Target, subunit IIA of a PTS lactose/cellobiose transporter from Bacillales: MNYEETMMQLILHGGNARGAAYEALDKAEEYQFDEAEKLLQEAHEEFLKAHKFQTQLIQSQEEGTVPSFFMIHAQDHVMTAQAELQLIKRLIRQIRQIEKFEKRLEELEKKVGQNE

Starting binder, a nanobody: EVQLVESGGGLVQPGGSLRLSCAASGFTFSAIFEAWFRQAPGKEREGVSGIFLSSGSTYYADSVKGRFTISSDNAKNTVYLQMNSLRPEDTAVYYCARLAEVPGKSGGPRLQLYWGKGTLVTVSS

Backbone model:
């Protein structure tokens, strides 16, 4: 696979890792955590593919050459996707806590209504 | 349906010019990037030029810098490759490729890579 084609694959898989991560967040916001975890697994798999192409790109780069503008754009897609994935994992953790608190509040509200 | 169709290939003498077109149809979401690749008989496919469609930023392989110009007409959903000062080593099948946003299974934006079928360019006396 040539250098330019490897960069397109890098952008493709990095972008799809990001896409899957945001879909996972959407499902978690609906408290659909099983679906969210499935989408996070997809995001991880896409991210692994992106890293594989990133490694191939680095290994194919000739010593002393300056990275192309295209390579810089490809790396941006991977780096931003990585950051967003990590942040999304933390957000989903917080949403699980929100669901737990919501259930506790509902139970307390039922007990208060029963004591009247 | 989604399609990329190349046109503009043909036979030209050394030093001549050709303009290739890549017409895109059936895309419901914006494209991010289009590129031209070429493959000569018995050789690996290589990148020629690319354009980021939102910014208009372009890049070129060293072998074609100064001779080839990539451009886009977003209203026609078409990307062009103007090839000047053609040489016999430019003989190849030229393919366009597009990275486009598509709806994911859960509705969020995903990316997909599309390839055209190719158009033959022959540079010969």
């Amino acid at each position: 696979m040539n250098y330019e084609e490897t960069m397109m694959q890098l952008i493709l898989h990095g972008g799809n890792a990001r896409g899957a991560a945001y879909e996972a967040l959407d499902k978690a916001e609906e408290y659909q955590f099983d679906e969210a975890e499935k989408l996070l697994q997809e995001a991880h798999e896409e991210f692994l593919k992106a890293h594989k192409f990133q490694t191939q790109l680095i290994q194919s780069q000739e010593e002393g050459t300056v990275p192309s503008f295209f390579m810089i754009h490809a790396q941006d897609h991977v780096m931003t996707a990585q950051a967003e994935l990590q942040l999304i994992k933390r957000l989903i953790r917080q949403i699980r806590q929100i669901e737990k608190f919501e259930k506790r509040l509902e139970e307390l509200e039922k007990k208060v209504g029963q004591n009247e | 349906e989604v399609q990329l169709v190349e046109s503009g290939g043909g036979l030209v003498q050394p030093g001549g010019s050709l303009r290739l077109s890549c017409a895109a149809s059936g895309f419901t979401f914006s494209a991010i990037f289009e590129a031209w690749f070429r493959q000569a008989p018995g050789k690996e496919r290589e990148g020629v030029s690319g354009i980021f469609l939102s910014s208009g930023s372009t890049y070129y392989a060293d072998s074609v810098k100064g001779r080839f110009t990539i451009s886009s007409d977003n209203a026609k959903n078409t990307v062009y490759l103007q090839m000047n000062s053609l040489r016999p080593e430019d003989t190849a099948v030229y393919y366009c490729a597009r990275l486009a946003e598509v709806p994911g299974k859960s509705g969020g934006p995903r990316l997909q890579l599309y390839w055209g079928k190719g158009t033959l360019v022959t540079v010969s006396s």

The site is largely helical. It includes a hydrophobic patch (target M8, I11, L12 and F70) and acidic residues (target E4, E5, E23 and E42). The nanobody meets it with its three CDR loops and part of its framework. Numbering is sequential along each chain and follows no antibody scheme. Nothing here is measured: structures and outcomes alike come from computation.

## Trial 1

What happens when the binder changes L to Q at position 99 and R to Y at position 110?

Prediction: Predicted affinity falls sharply. In the starting design, CDR3 residue L99 rests against target M8, I11 and L12, while R110 lies across target N16, G19 and A20 and forms salt bridges with E23 and E42. The variant cannot be placed reliably, so its contacts are unknown. A polar group on the hydrophobic patch and the lost charge are both plausible causes.

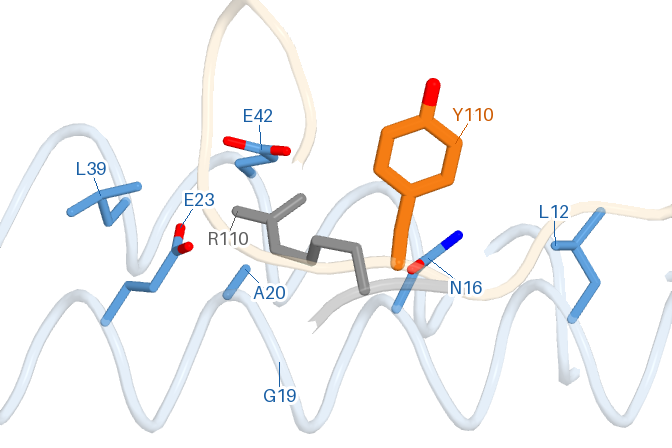
R to Y at position 110, overlaid on the earlier pose near target N16, E23 and E42, with the old side chain gray, the new one orange and target residues blue. The close-ups each come from a single predicted structure, whose polar contacts are dashed; the text follows the consensus of the predictions, so the two can differ.

## Trial 2

How does F to L at position 52 fare alongside R to Y at position 110?

Prediction: The pair is predicted to weaken binding greatly. In CDR2, L52 keeps the phenylalanine's contacts with target F70 and H73 and adds F69. Y110 hydrogen bonds to target E23, but the salt bridges vanish, as does the backbone hydrogen bond from binder G108 to E23. A neutral ring seems a poor replacement for arginine here, though position 52 may contribute.

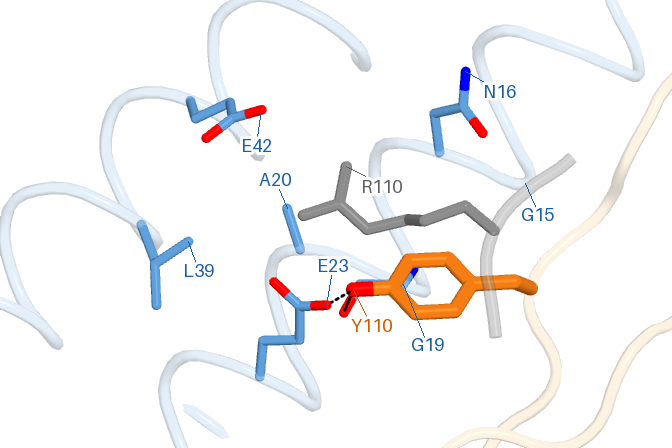
R to Y at position 110, with target G19, E23 and E42.

## Trial 3

What follows from G to L at position 104, S to Y at position 106 and L to R at position 111, all in CDR3?

Prediction: Predicted affinity is much lower. L111 sits against target I11, L12 and G15. Arginine there adds hydrogen bonds to target H77 and the I11 backbone, but approaches target R18, which may repel it. Y106 loses the serine's contact with target E23, binder G108 loses its hydrogen bond, and L104 stays peripheral.

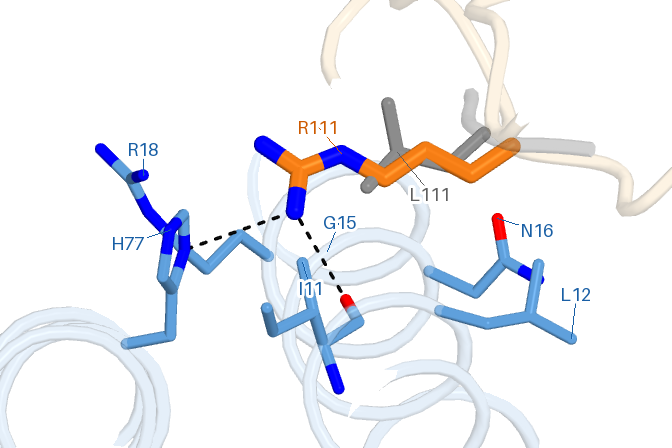
L to R at position 111, with target I11, L12, R18 and H77.

## Trial 4

What is the effect of Y to K at position 59, G to N at position 107 and R to S at position 110?

Prediction: These substitutions are predicted to be severely damaging, and no dependable pose emerges. They remove the CDR2 ring that meets target E4 and F70, alter a glycine at the fringe of target E23, and leave position 110 short and uncharged. The cost cannot be divided among them.

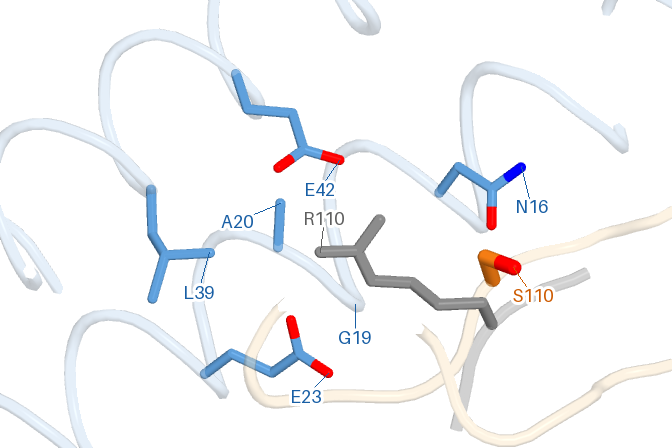
R to S at position 110, overlaid on the earlier pose near target E23 and E42.

## Trial 5

How does the binder respond to F to L at position 33, L to I at position 99 and L to S at position 111?

Prediction: The set is predicted to be tolerated, with little change, and the starting sequence remains the working design. L33 in CDR1 still meets target M8 and F70, and I99 preserves the leucine's hydrophobic contacts. S111 gives up target I11 but keeps L12, G15 and the backbone hydrogen bond to N16, suggesting that this position can manage with a small side chain.

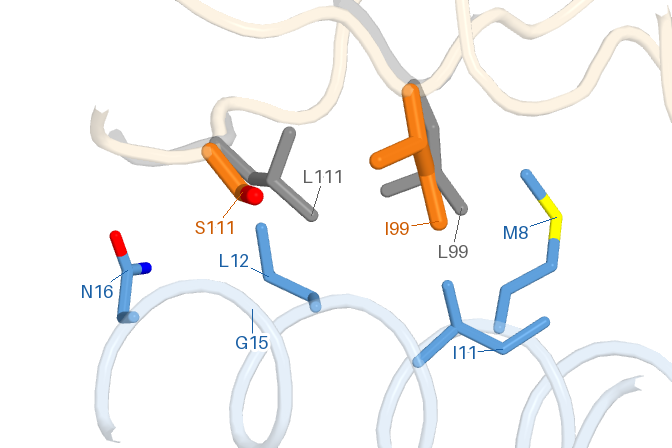
L to S at position 111 and L to I at position 99, with target M8, I11, L12 and N16.

## Trial 6

What comes of F to I at position 52 with A to G at position 97?

Prediction: Predicted affinity is essentially unchanged. I52 reaches target F70 and H73 as phenylalanine does, while G97 loosens the alanine's contact with target M8. Neither the ring nor the methyl group appears essential.

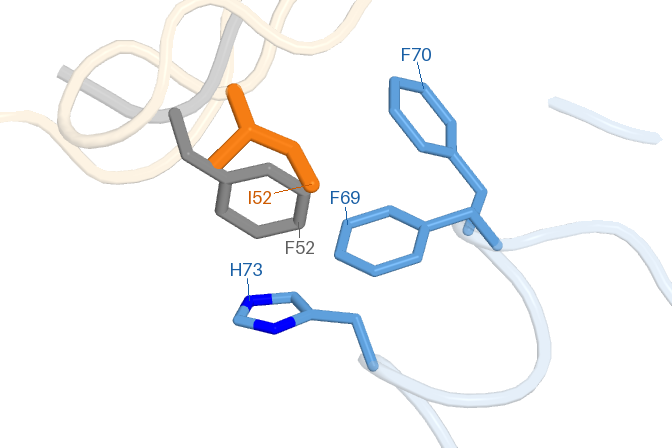
F to I at position 52, with target F69, F70 and H73.

## Trial 7

How do S to I at position 57 and G to H at position 108 affect binding?

Prediction: Predicted affinity stays about level. I57 gains a contact with target F69. H108 trades the glycine's backbone hydrogen bond to target E23 for contact with Y22 and a hydrogen bond to D26. These peripheral contacts bring no net benefit, and neither substitution is kept.

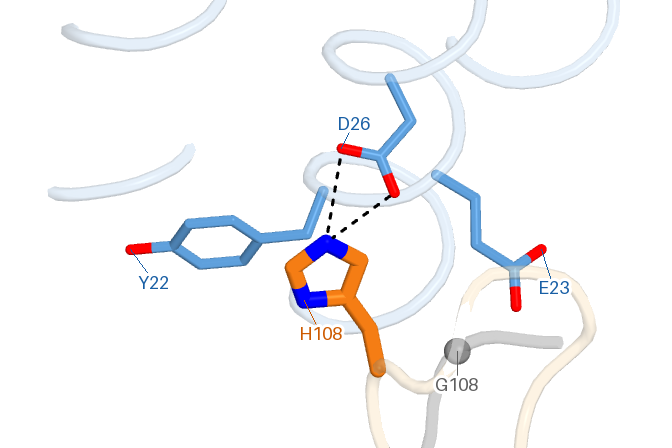
G to H at position 108, with target Y22, E23 and D26.

## Trial 8

What results from F to L at position 33 with L to V at position 111?

Prediction: The pair is predicted to strengthen binding, and both substitutions enter the working design. L33 retains target M8 and F70. V111 lets go of target I11 but keeps L12, G15 and the backbone bond to N16. Smaller hydrophobic side chains may fit more comfortably, but the contacts do not explain the gain. L33 also appears in trial 5 without a net benefit.

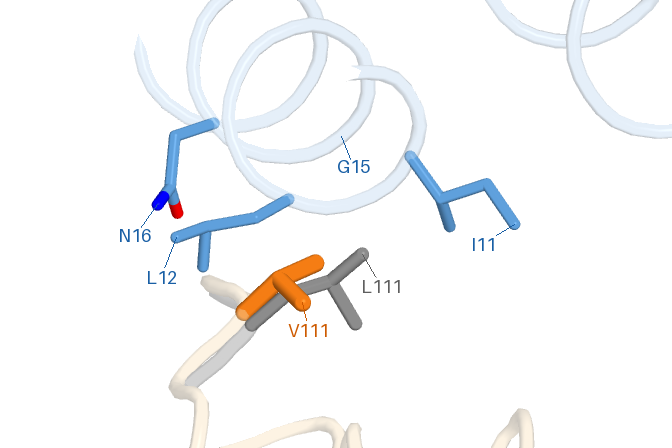
L to V at position 111, with target I11, L12, G15 and N16.

## Trial 9

What happens with A to F at position 35, R to Y at position 110 and V to H at position 111?

Prediction: Predicted affinity falls. Unlike alanine, F35 reaches target E4, M7, M8 and F70, and H111 adds a hydrogen bond to the target I11 backbone. However, Y110 covers the arginine's surface without its salt bridges, and binder L99 loses target M8. These losses may outweigh the additions.

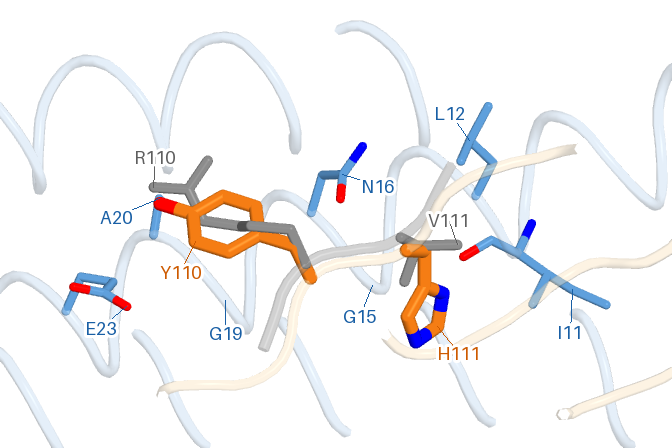
R to Y at position 110 and V to H at position 111, with target I11, N16 and E23.

## Trial 10

What is the effect of F to S at position 29, S to R at position 54 and P to L at position 103?

Prediction: All three together are predicted to be tolerated, without an appreciable gain, and are not carried forward. None of these loop positions makes lasting contact with the target before or after, which fits the neutral result.

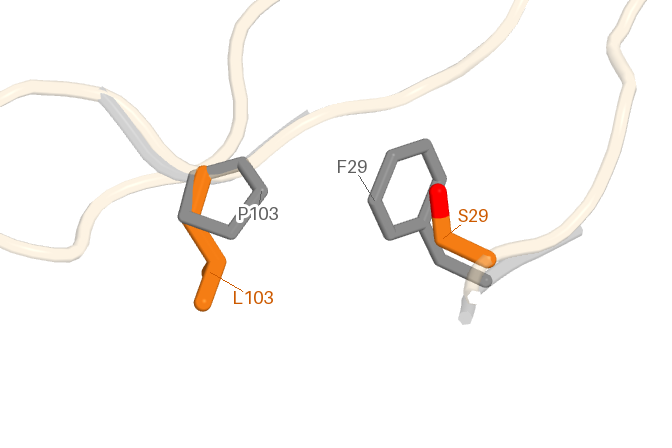
F to S at position 29 and P to L at position 103, with no target residue near enough to draw.

## Trial 11

How does K to E at position 105 fare with Q to M at position 112?

Prediction: The pair is predicted to diminish binding. K105 only grazes target E23. E105 makes a backbone hydrogen bond to it, but also brings negative charge toward an acidic surface, a possible reason for the decline. Position 112 only brushes target L12 with either side chain.

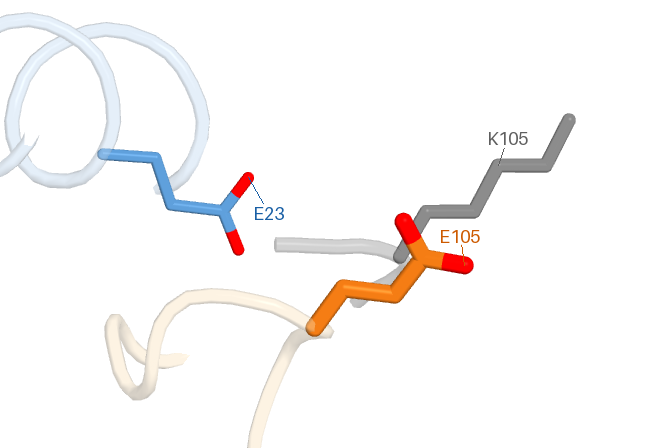
K to E at position 105, with target E23.

## Trial 12

What follows from L to R at position 33, F to L at position 52 and R to K at position 110?

Prediction: Predicted affinity drops steeply. R33 keeps target M8 and F70 and gains a salt bridge with E4, but L52 largely withdraws from target I11, F70 and H73. K110 pairs with target E23 while losing E42 and the contacts along N16, G19 and A20. Lysine keeps the charge, yet apparently cannot match the reach of arginine's broad, flat tip.

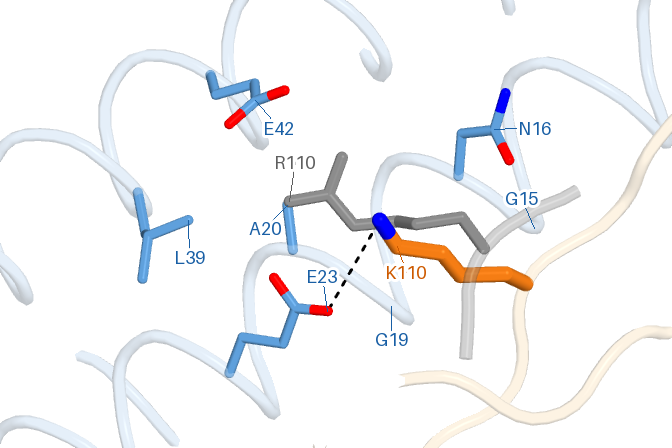
R to K at position 110, with target N16, E23 and E42.

## Trial 13

What results from L to K at position 33, A to G at position 97 and R to K at position 110?

Prediction: Predicted affinity is lower. K33 adds a salt bridge with target E4, and position 97 remains marginal. K110 retains target G19 but forms no salt bridge, and binder G108 and V111 lose their backbone bonds to target E23 and N16. This suggests a loosened CDR3.

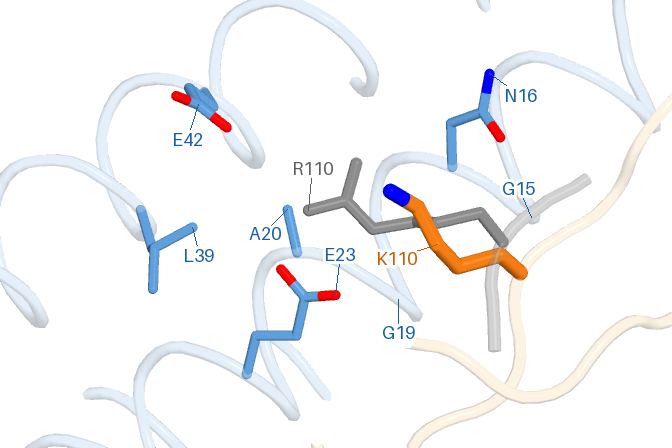
R to K at position 110, with target G19, E23 and E42.

## Trial 14

How does the binder respond to S to R at position 54, E to R at position 101 and P to I at position 109?

Prediction: The set is predicted to boost binding and joins the working design. Neither arginine holds a stable target contact, and I109, like the proline, only skims the surface near target G19. Binder I32 gains target I11, while G108 loses its bond to target E23. The contacts offer no clear explanation. Added positive charge may suit the acidic site, although R54 brings no net gain in the combination of trial 10.

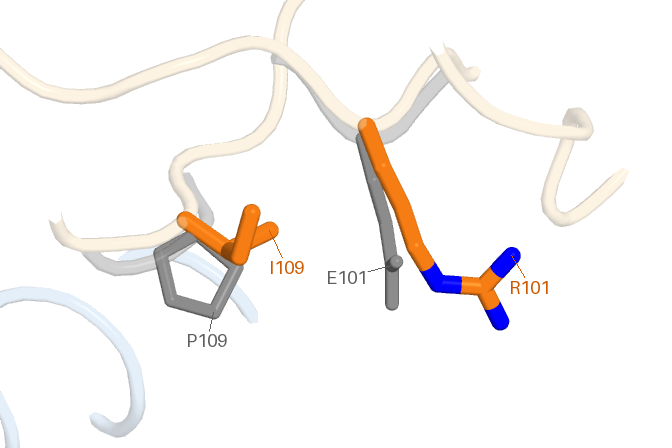
P to I at position 109 and E to R at position 101, with no target residue near enough to draw.

## Trial 15

What comes of Y to F at position 59, G to R at position 108 and R to I at position 110?

Prediction: This combination is predicted to be strongly damaging. F59 keeps target E4, M7 and F70 but loses F69. R108 takes over the salt bridges with target E23 and E42, while I110 merely brushes N16. Where the arginine sits may therefore matter as much as its charge, though the lost hydroxyl at position 59 could also count.

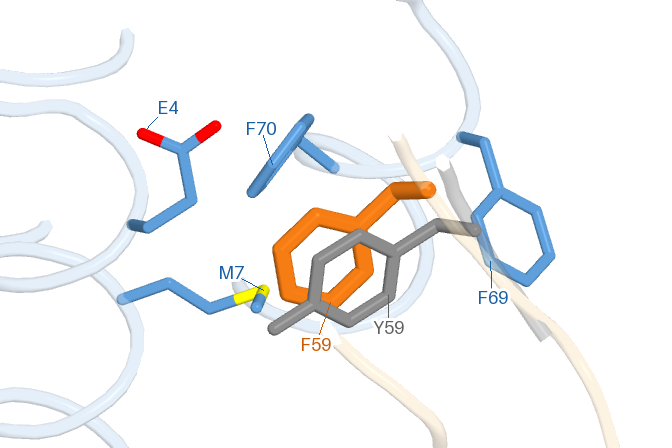
Y to F at position 59, with target E4, M7, F69 and F70.

## Trial 16

What happens with L to W at position 33 and R to Y at position 110?

Prediction: The pair is predicted to weaken binding. W33 keeps target M8 and adds E4, which also gains backbone hydrogen bonds from binder residues 48 to 50. Y110 covers the same helical stretch as arginine and hydrogen bonds to target E23, but the salt bridges are gone, probably at a cost the new contacts cannot repay.

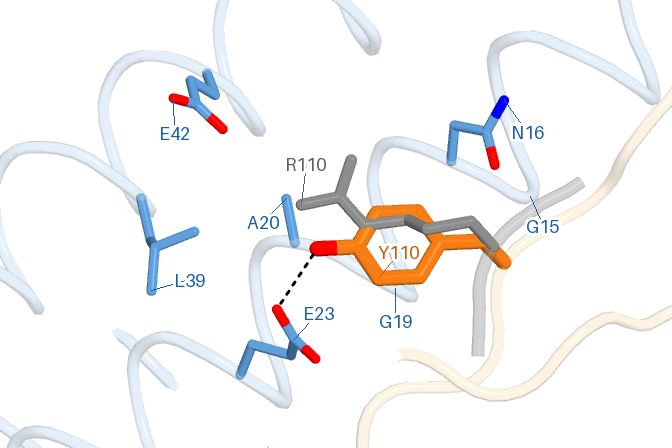
R to Y at position 110, with target N16, G19, E23 and E42.

## The resulting design

The best design is that of trial 14, with L33, R54, R101, I109 and V111 replacing the starting residues. Its predicted affinity is much higher than at the start, and its interface is modelled with confidence.

Final sequence: EVQLVESGGGLVQPGGSLRLSCAASGFTFSAILEAWFRQAPGKEREGVSGIFLRSGSTYYADSVKGRFTISSDNAKNTVYLQMNSLRPEDTAVYYCARLARVPGKSGGIRVQLYWGKGTLVTVSS

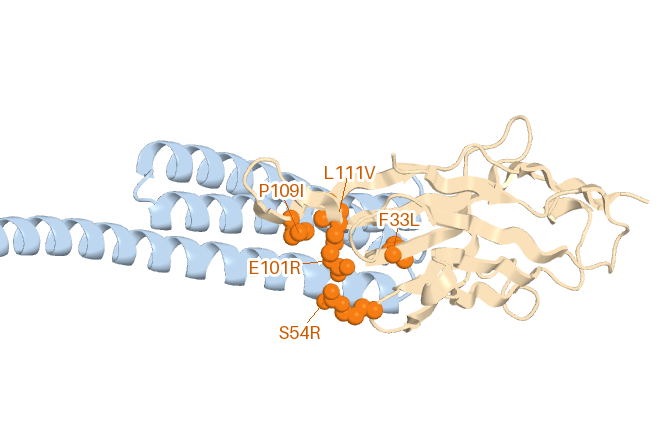
The final complex, with the target pale blue, the binder pale orange and the side chains that differ from the start as orange spheres.

## What this target wants

The predictions favor arginine at binder position 110, lying along target N16, G19 and A20 and pairing with E23 and E42. Every variant replacing it has lower predicted affinity, although each carries other substitutions too.

They also favor moderately sized hydrophobic side chains over target M8, I11, L12 and G15: leucine at binder position 33, leucine or isoleucine at 99, and valine at 111, whose backbone bonds to target N16. Binder F52 and Y59 cover the region around target M7, F70 and H73, and isoleucine appears acceptable at 52. Framework residues F37, R45 and W115, never varied, meet the target around E4, E5 and M8.

The combinations tried argue against replacing R110, even with lysine, and more tentatively against bulky or charged residues at binder positions 33 and 111, leucine at 52, glutamine at 99 and glutamate at 105. Extra contacts alone do not ensure higher predicted affinity.